# Side-chain swaps in a minibinder against a Rhizobium protein

The target is a carboxypeptidase regulatory-like domain-containing protein from Rhizobium. Its binding site consists of β-strands and neighbouring loops.

Target sequence: MLAGCGLPLHETVQPQASLTVRSETGTPIQGAQVRLNMRAIPSTAHAVTIVSTDTDGRASFPEVKEWHTRYPLMMHGTVEYRWTWCVSKAGYQDHDERWSVRFSEFKPYAVVTLKEGNSSGCPDTP

Starting 65-residue minibinder: MTFDEALRIYEARAARLEREGATGVTLTLREFAFDGRDYYEVRLEYRDKNGNLYRYYADEPLAAA

Co-folded model of the target and the binder:
Amino acid sequence: MLAGCGLPLHETVQPQASLTVRSETGTPIQGAQVRLNMRAIPSTAHAVTIVSTDTDGRASFPEVKEWHTRYPLMMHGTVEYRWTWCVSKAGYQDHDERWSVRFSEFKPYAVVTLKEGNSSGCPDTP
Amino acid sequence: MTFDEALRIYEARAARLEREGATGVTLTLREFAFDGRDYYEVRLEYRDKNGNLYRYYADEPLAAA
Repeated sequence: MLAGCGLPLHETVQPQASLTVRSETGTPIQGAQVRLNMRAIPSTAHAVTIVSTDTDGRASFPEVKEWHTRYPLMMHGTVEYRWTWCVSKAGYQDHDERWSVRFSEFKPYAVVTLKEGNSSGCPDTP
Repeated sequence: MTFDEALRIYEARAARLEREGATGVTLTLREFAFDGRDYYEVRLEYRDKNGNLYRYYADEPLAAA
């Protein structure tokens, strides 16, 4: 009976988060594109939220929750959310956290230093 | 349209809004499945130069790659 019943879960699909972007000299970088990538495992669902940094070099992301019917007593009946950062700005090398980074390494509140160089831009997500 | 094509289009729209003086420009593009089909959902929020808040929401089927 319980294995056949779906349960409504209020899942965090986007954490409350903030990233501060600075140059190597400590100067805030305004207008950097900050992407917060989300992937739901084992689902194929994913999302990208994009915010440009303000004059203090900060980009902020509100918490987002969604109701989903899940089957926690079944194998793969629930999902695990993973998040990564990508930051790009013309004139600077990209900061791109690959999905190979274990999710224990995602930091919702972080400071990123960009080195001067060429930007390839944040990669499109699969 | 593919997810990557939609992302490029809405990124360009968000950038144009910023050039026009919008603040708080936040773009979310999400891929999801419903009823055996893949869709993308777009949310675009911003404030114009006068502080008025605008929210745009849409979803559309994804084209097969």

The binder's first strand pairs with the target through backbone hydrogen bonds to His46, Val48 and Ile50. Its first helix lies alongside, reaching target residues that include Arg35, Ser52 and Asp124.

Nothing here has been assayed: all structures and effects on binding are a model's predictions. Each variant makes one swap in the parent, the best design so far, and is compared with it.

## 1. R43I

The R43I variant is predicted to bind worse and is set aside. Arg43, on the binder's second strand, has no steady target contact in the parent, and with isoleucine the binder cannot be placed with confidence. The contacts leave the loss unexplained.

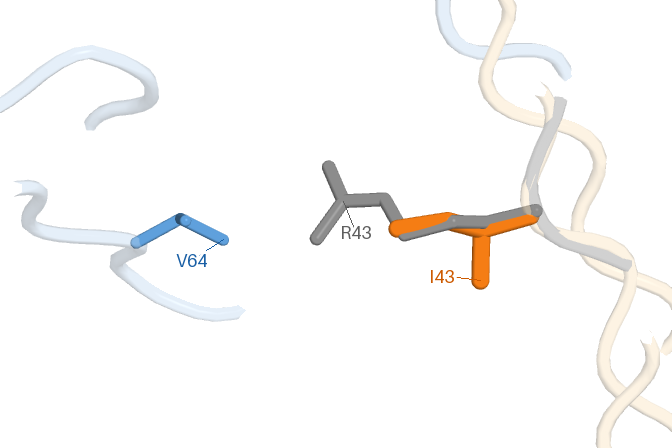
R43I near target Val64, with the old side chain gray, the new one orange and the target residue blue. Each close-up shows one of several predicted models, with close polar atoms joined by dashes; the text counts only contacts that most of the models share.

## 2. F3W

With F3W, the design is predicted to bind far better and becomes the parent. Phe3, early in the binder's first helix, rests against target His46 and Val48. Tryptophan keeps both contacts and adds a hydrogen bond to the backbone of target Asp124. Elsewhere, binder Leu7 now meets Asp124, while binder Thr28 loses its packing against target Thr49.

Tryptophan probably suits this spot because it combines a broad aromatic face with a ring NH, a hydrogen-bond donor that phenylalanine lacks.

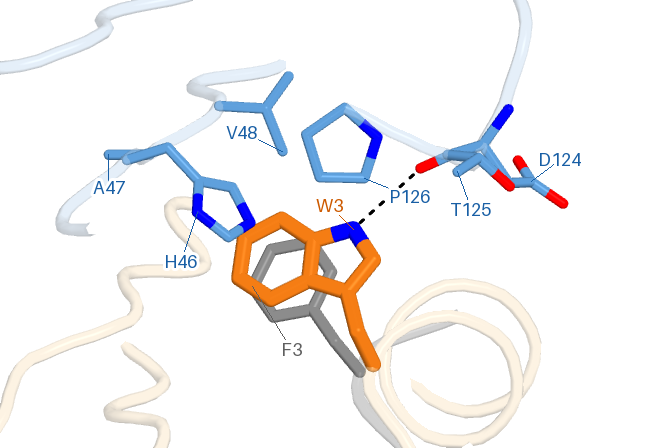
F3W among target His46, Val48, Asp124 and Pro126.

## 3. D4S

D4S is predicted to bind better and is carried forward. Asp4, on the binder's first helix, lies against target Asp124, putting two negative charges close together. Serine stays in contact and forms a hydrogen bond to Asp124, so the gain plausibly comes from trading repulsion for a favorable polar interaction.

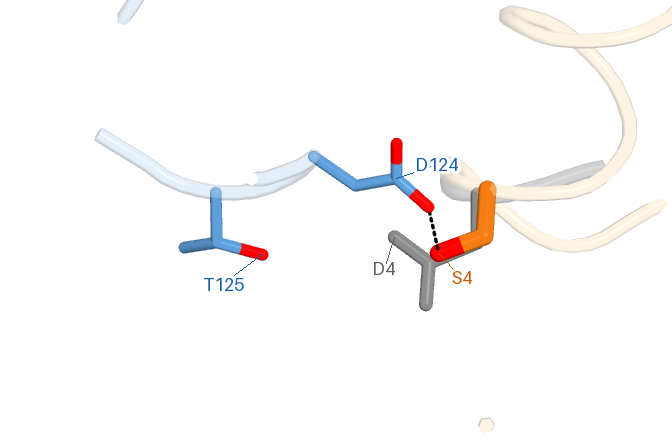
D4S beside target Asp124 and Thr125.

## 4. R30M

R30M leaves predicted binding about the same, so the parent stays. In this parent, Arg30 on the binder's first strand leans on target Ala47, and methionine does likewise. A long neutral side chain apparently serves as well as arginine's hydrocarbon stem.

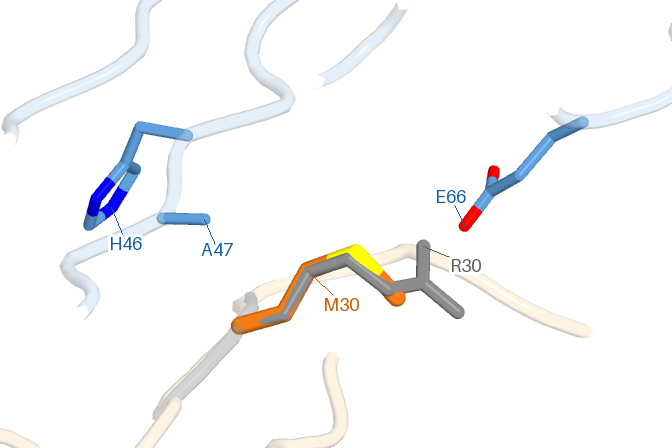
R30M with target His46, Ala47 and Glu66.

## 5. L7F

The L7F variant is predicted to bind far worse and is dropped. Leu7, in the binder's first helix, contacts target Asp124, while phenylalanine also reaches Arg35, Val48 and Ile50. However, binder Trp3 loses its packing against Val48, and binder Glu11 its packing against Ile50. The ring seems to crowd its neighbours, a reminder that extra contacts at one position can cost the interface as a whole.

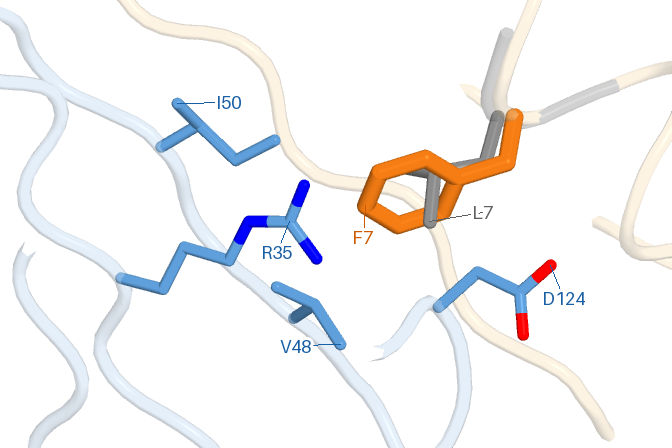
L7F among target Arg35, Val48, Ile50 and Asp124.

## 6. L7E

L7E is also predicted to bind far worse, so leucine remains. The binder adopts a different pose, in which Glu7 has no lasting target contact. An acid in leucine's place would sit near target Asp124, and repulsion may disfavor the original arrangement.

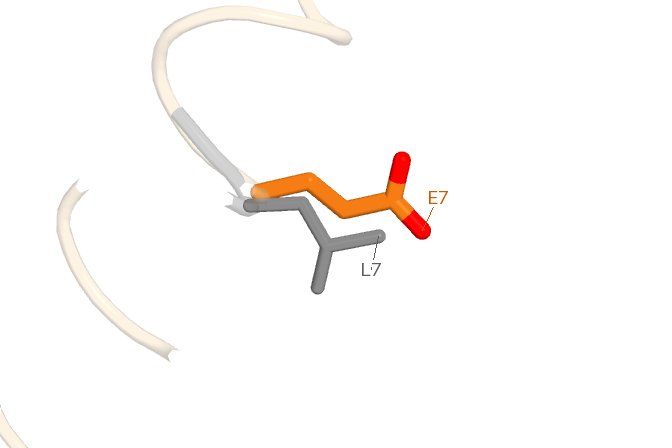
L7E, with the old binder laid onto the new pose and no target residue close enough to draw.

## 7. R30E

With R30E, the design is predicted to bind far worse, and the swap is discarded. The pose changes, and binder residue 30 leaves target Ala47 without finding a steady partner. Since methionine is tolerated, losing the positive charge is an unlikely cause. More probably, the new acid is repelled by target Glu66, which forms a salt bridge with Arg30 in the starting design.

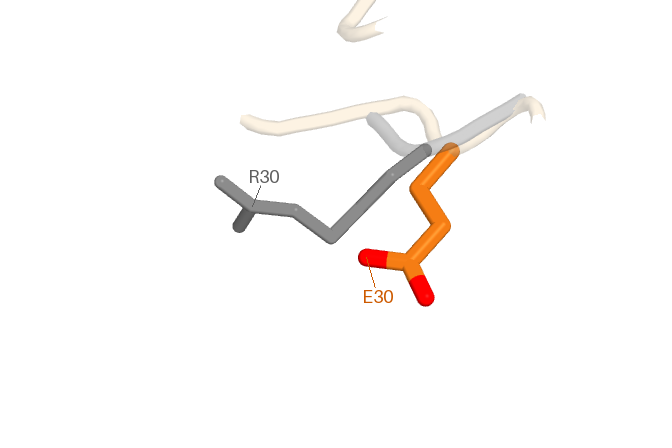
R30E, with the old binder overlaid on the new pose and no target residue within drawing range.

## 8. E11F

E11F is predicted to bind far worse and is not kept. From the binder's first helix, Glu11 hydrogen-bonds to target Gln33, forms a salt bridge with Arg35 and touches Ile50. Phenylalanine lies against Gln33 and Ile50 but makes neither polar interaction. Either those losses or the ring's bulk could be responsible, and this variant alone cannot separate them.

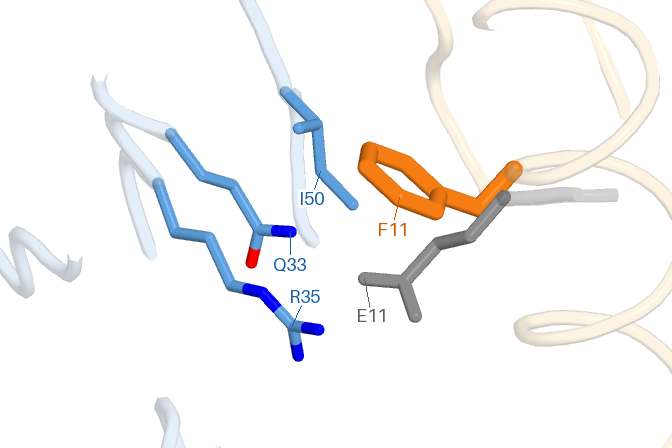
E11F facing target Gln33, Arg35 and Ile50.

## 9. E31A

The E31A variant is predicted to bind better and takes over as parent. Glu31, on the binder's first strand, sits against target His46, with a backbone-to-backbone hydrogen bond and a further hydrogen bond. Alanine gives up only the latter. That bond may not repay the cost of restraining a flexible, charged side chain and partly stripping it of water.

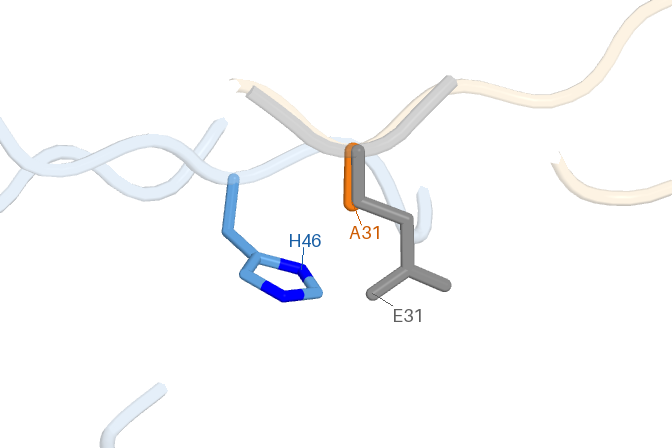
E31A next to target His46.

## 10. A15D

Predicted binding is essentially unchanged by A15D, and the parent stands. Neither alanine nor aspartate at this position in the binder's first helix keeps contact with the target, which probably explains why the added charge matters little.

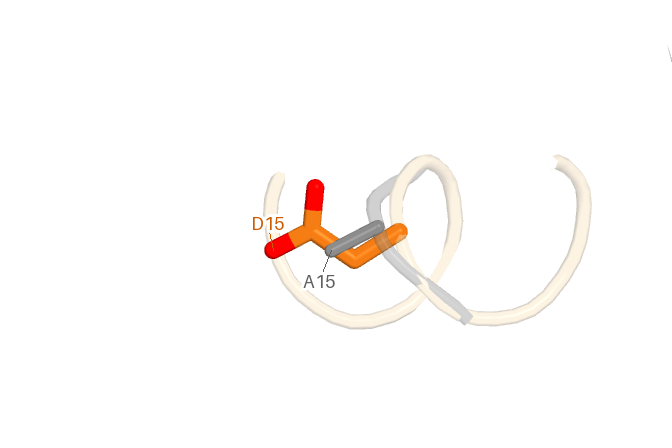
A15D, with no target residue near enough to draw.

## 11. L29V

L29V is predicted to bind about as well as the parent and is not adopted. Both residues hold the backbone hydrogen bond from the binder's first strand to target Val48, consistent with valine's liking for β-strands. Binder Trp3 gains a contact with target Pro126, without evident benefit.

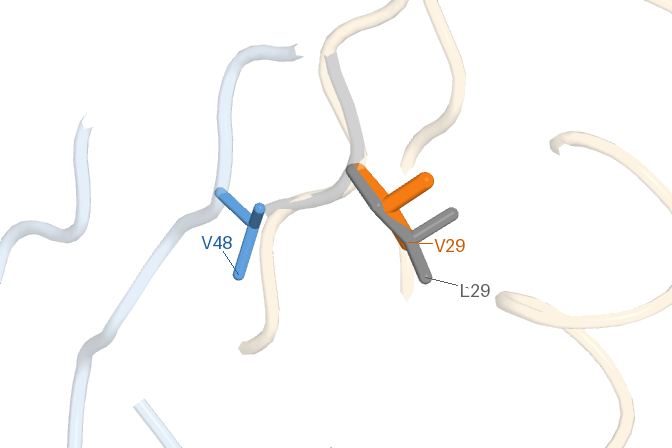
L29V opposite target Val48.

## 12. L29K

With L29K, the design is predicted to bind far worse, so leucine stays. The binder sits differently, and residue 29 loses its backbone bond to target Val48 with no steady contact in return. Although that bond involves no side chain, the strand pairing seems to need a nonpolar one here, such as leucine or valine.

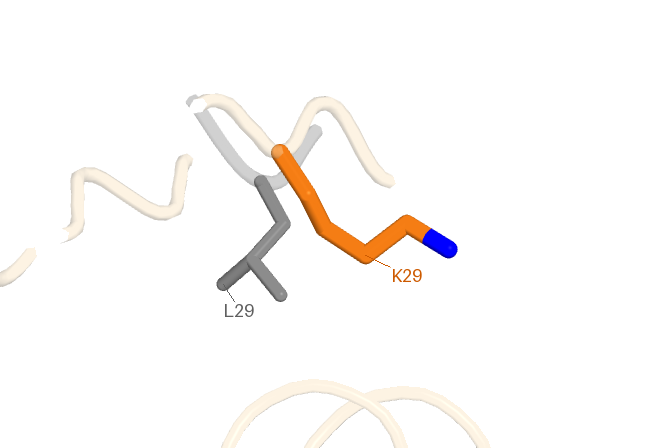
L29K, with the old binder superposed on the new pose and no target residue close enough to show.

## 13. T26I

T26I is predicted to bind better, giving a new parent. Thr26, on the binder's first strand, touches only target Val51, whereas isoleucine spans Thr49, Val51 and Pro62. Binder Trp3 also picks up target Pro126. Isoleucine keeps threonine's strand-friendly branching and adds hydrocarbon, which likely suits this largely nonpolar patch.

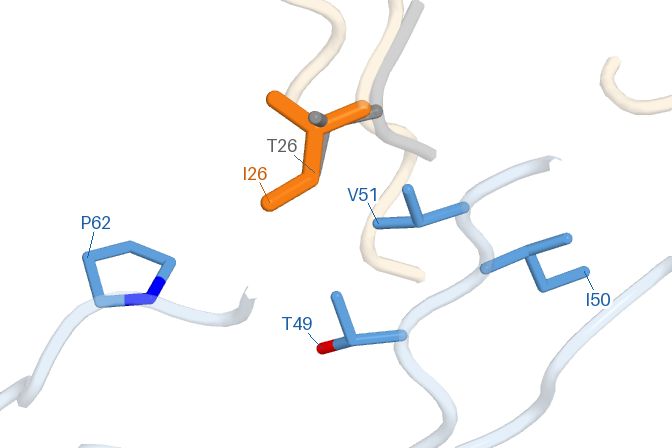
T26I with target Thr49, Ile50, Val51 and Pro62.

## 14. E11A

E11A makes little difference to predicted binding, and the parent is retained. Alanine only grazes target Ile50, giving up glutamate's bonds to Gln33 and Arg35. Binder Trp3 also loses target Pro126, and binder Glu41 comes near the like-charged target Glu66. Glu11's polar bonds thus appear dispensable, pointing to bulk as the likelier problem with E11F.

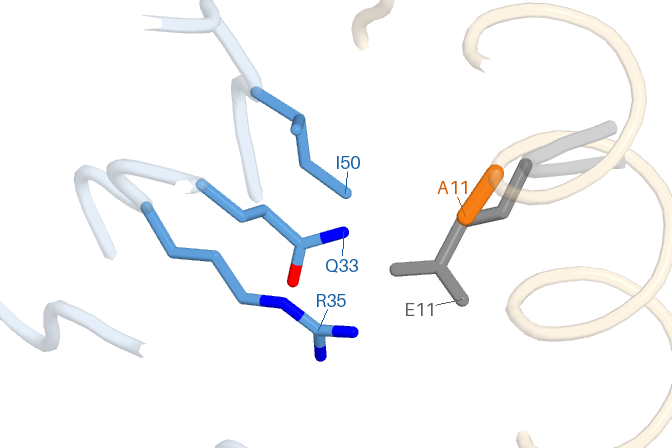
E11A near target Gln33, Arg35 and Ile50.

## 15. E18Q

The E18Q variant is predicted to bind much like the parent, which stays. Glu18, in the binder's first helix, hydrogen-bonds to target Ser52, while glutamine merely brushes it. Neither that bond nor the charge seems to contribute much.

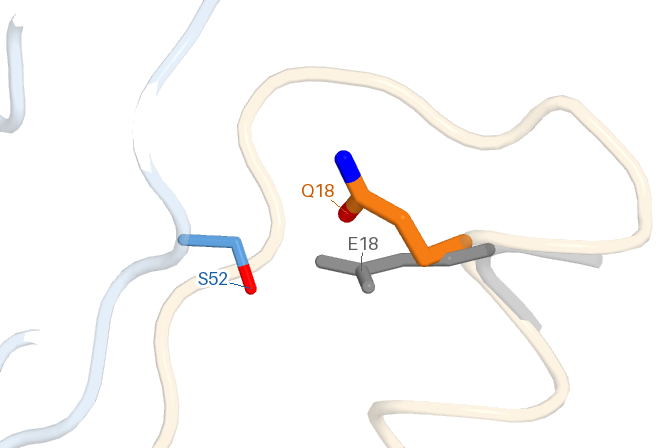
E18Q beside target Ser52.

## 16. R30Y

R30Y leaves predicted binding about level and is not carried forward. Binder Arg30 contacts target Ala47 and, in this parent, forms a salt bridge with Glu66. Tyrosine keeps Ala47 and adds target Met38, while binder Arg43 takes over the bridge to Glu66. These gains may offset the loss.

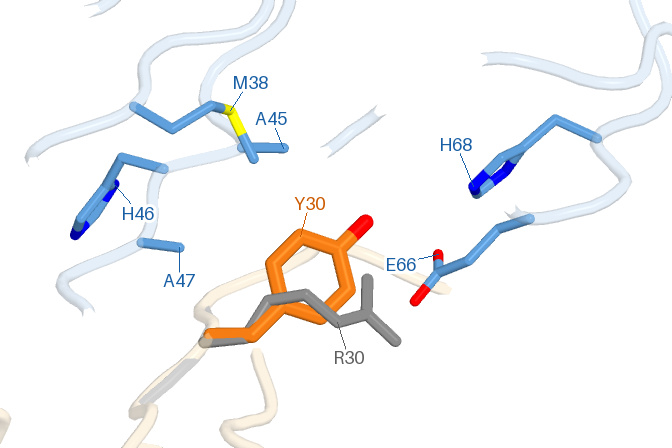
R30Y among target Met38, Ala47, Glu66 and their neighbours.

## What this target wants from a binder

The best design combines F3W, D4S, T26I and E31A. It is predicted to bind far better than the start, and its interface is modelled with confidence.

Final sequence: MTWSEALRIYEARAARLEREGATGVILTLRAFAFDGRDYYEVRLEYRDKNGNLYRYYADEPLAAA

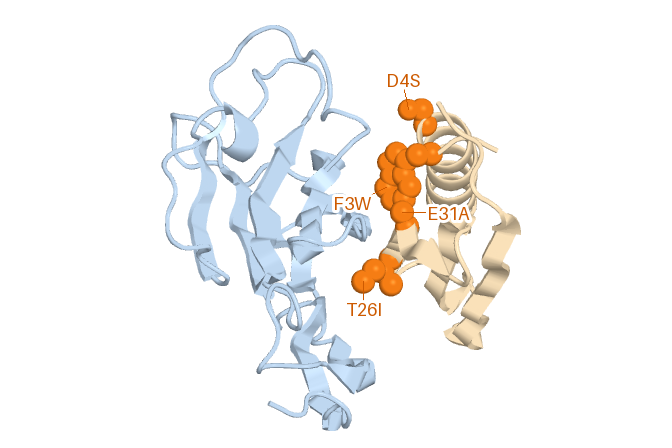
The final complex, with the target pale blue, the binder pale orange and the side chains from F3W, D4S, T26I and E31A as orange spheres.

The predictions favor a binder strand whose residues 27, 29 and 31 pair with the backbone of target Ile50, Val48 and His46. Along it, they favor isoleucine at 26 for the patch around target Val51, leucine or valine at 29, and alanine over glutamate at 31. Position 30 accepts arginine, methionine or tyrosine.

On the binder's helix, tryptophan at 3 gives the largest predicted gain, linking target His46 and Val48 to the Asp124 loop. A small neutral hydrogen-bond donor suits position 4, and leucine suits 7. The polar bonds from 11 and 18 appear optional.

The predictions argue against acids at binder positions 4, 7 and 30, near target Asp124 or Glu66. They also disfavor a bulky phenylalanine at 7 or 11, and lysine at 29.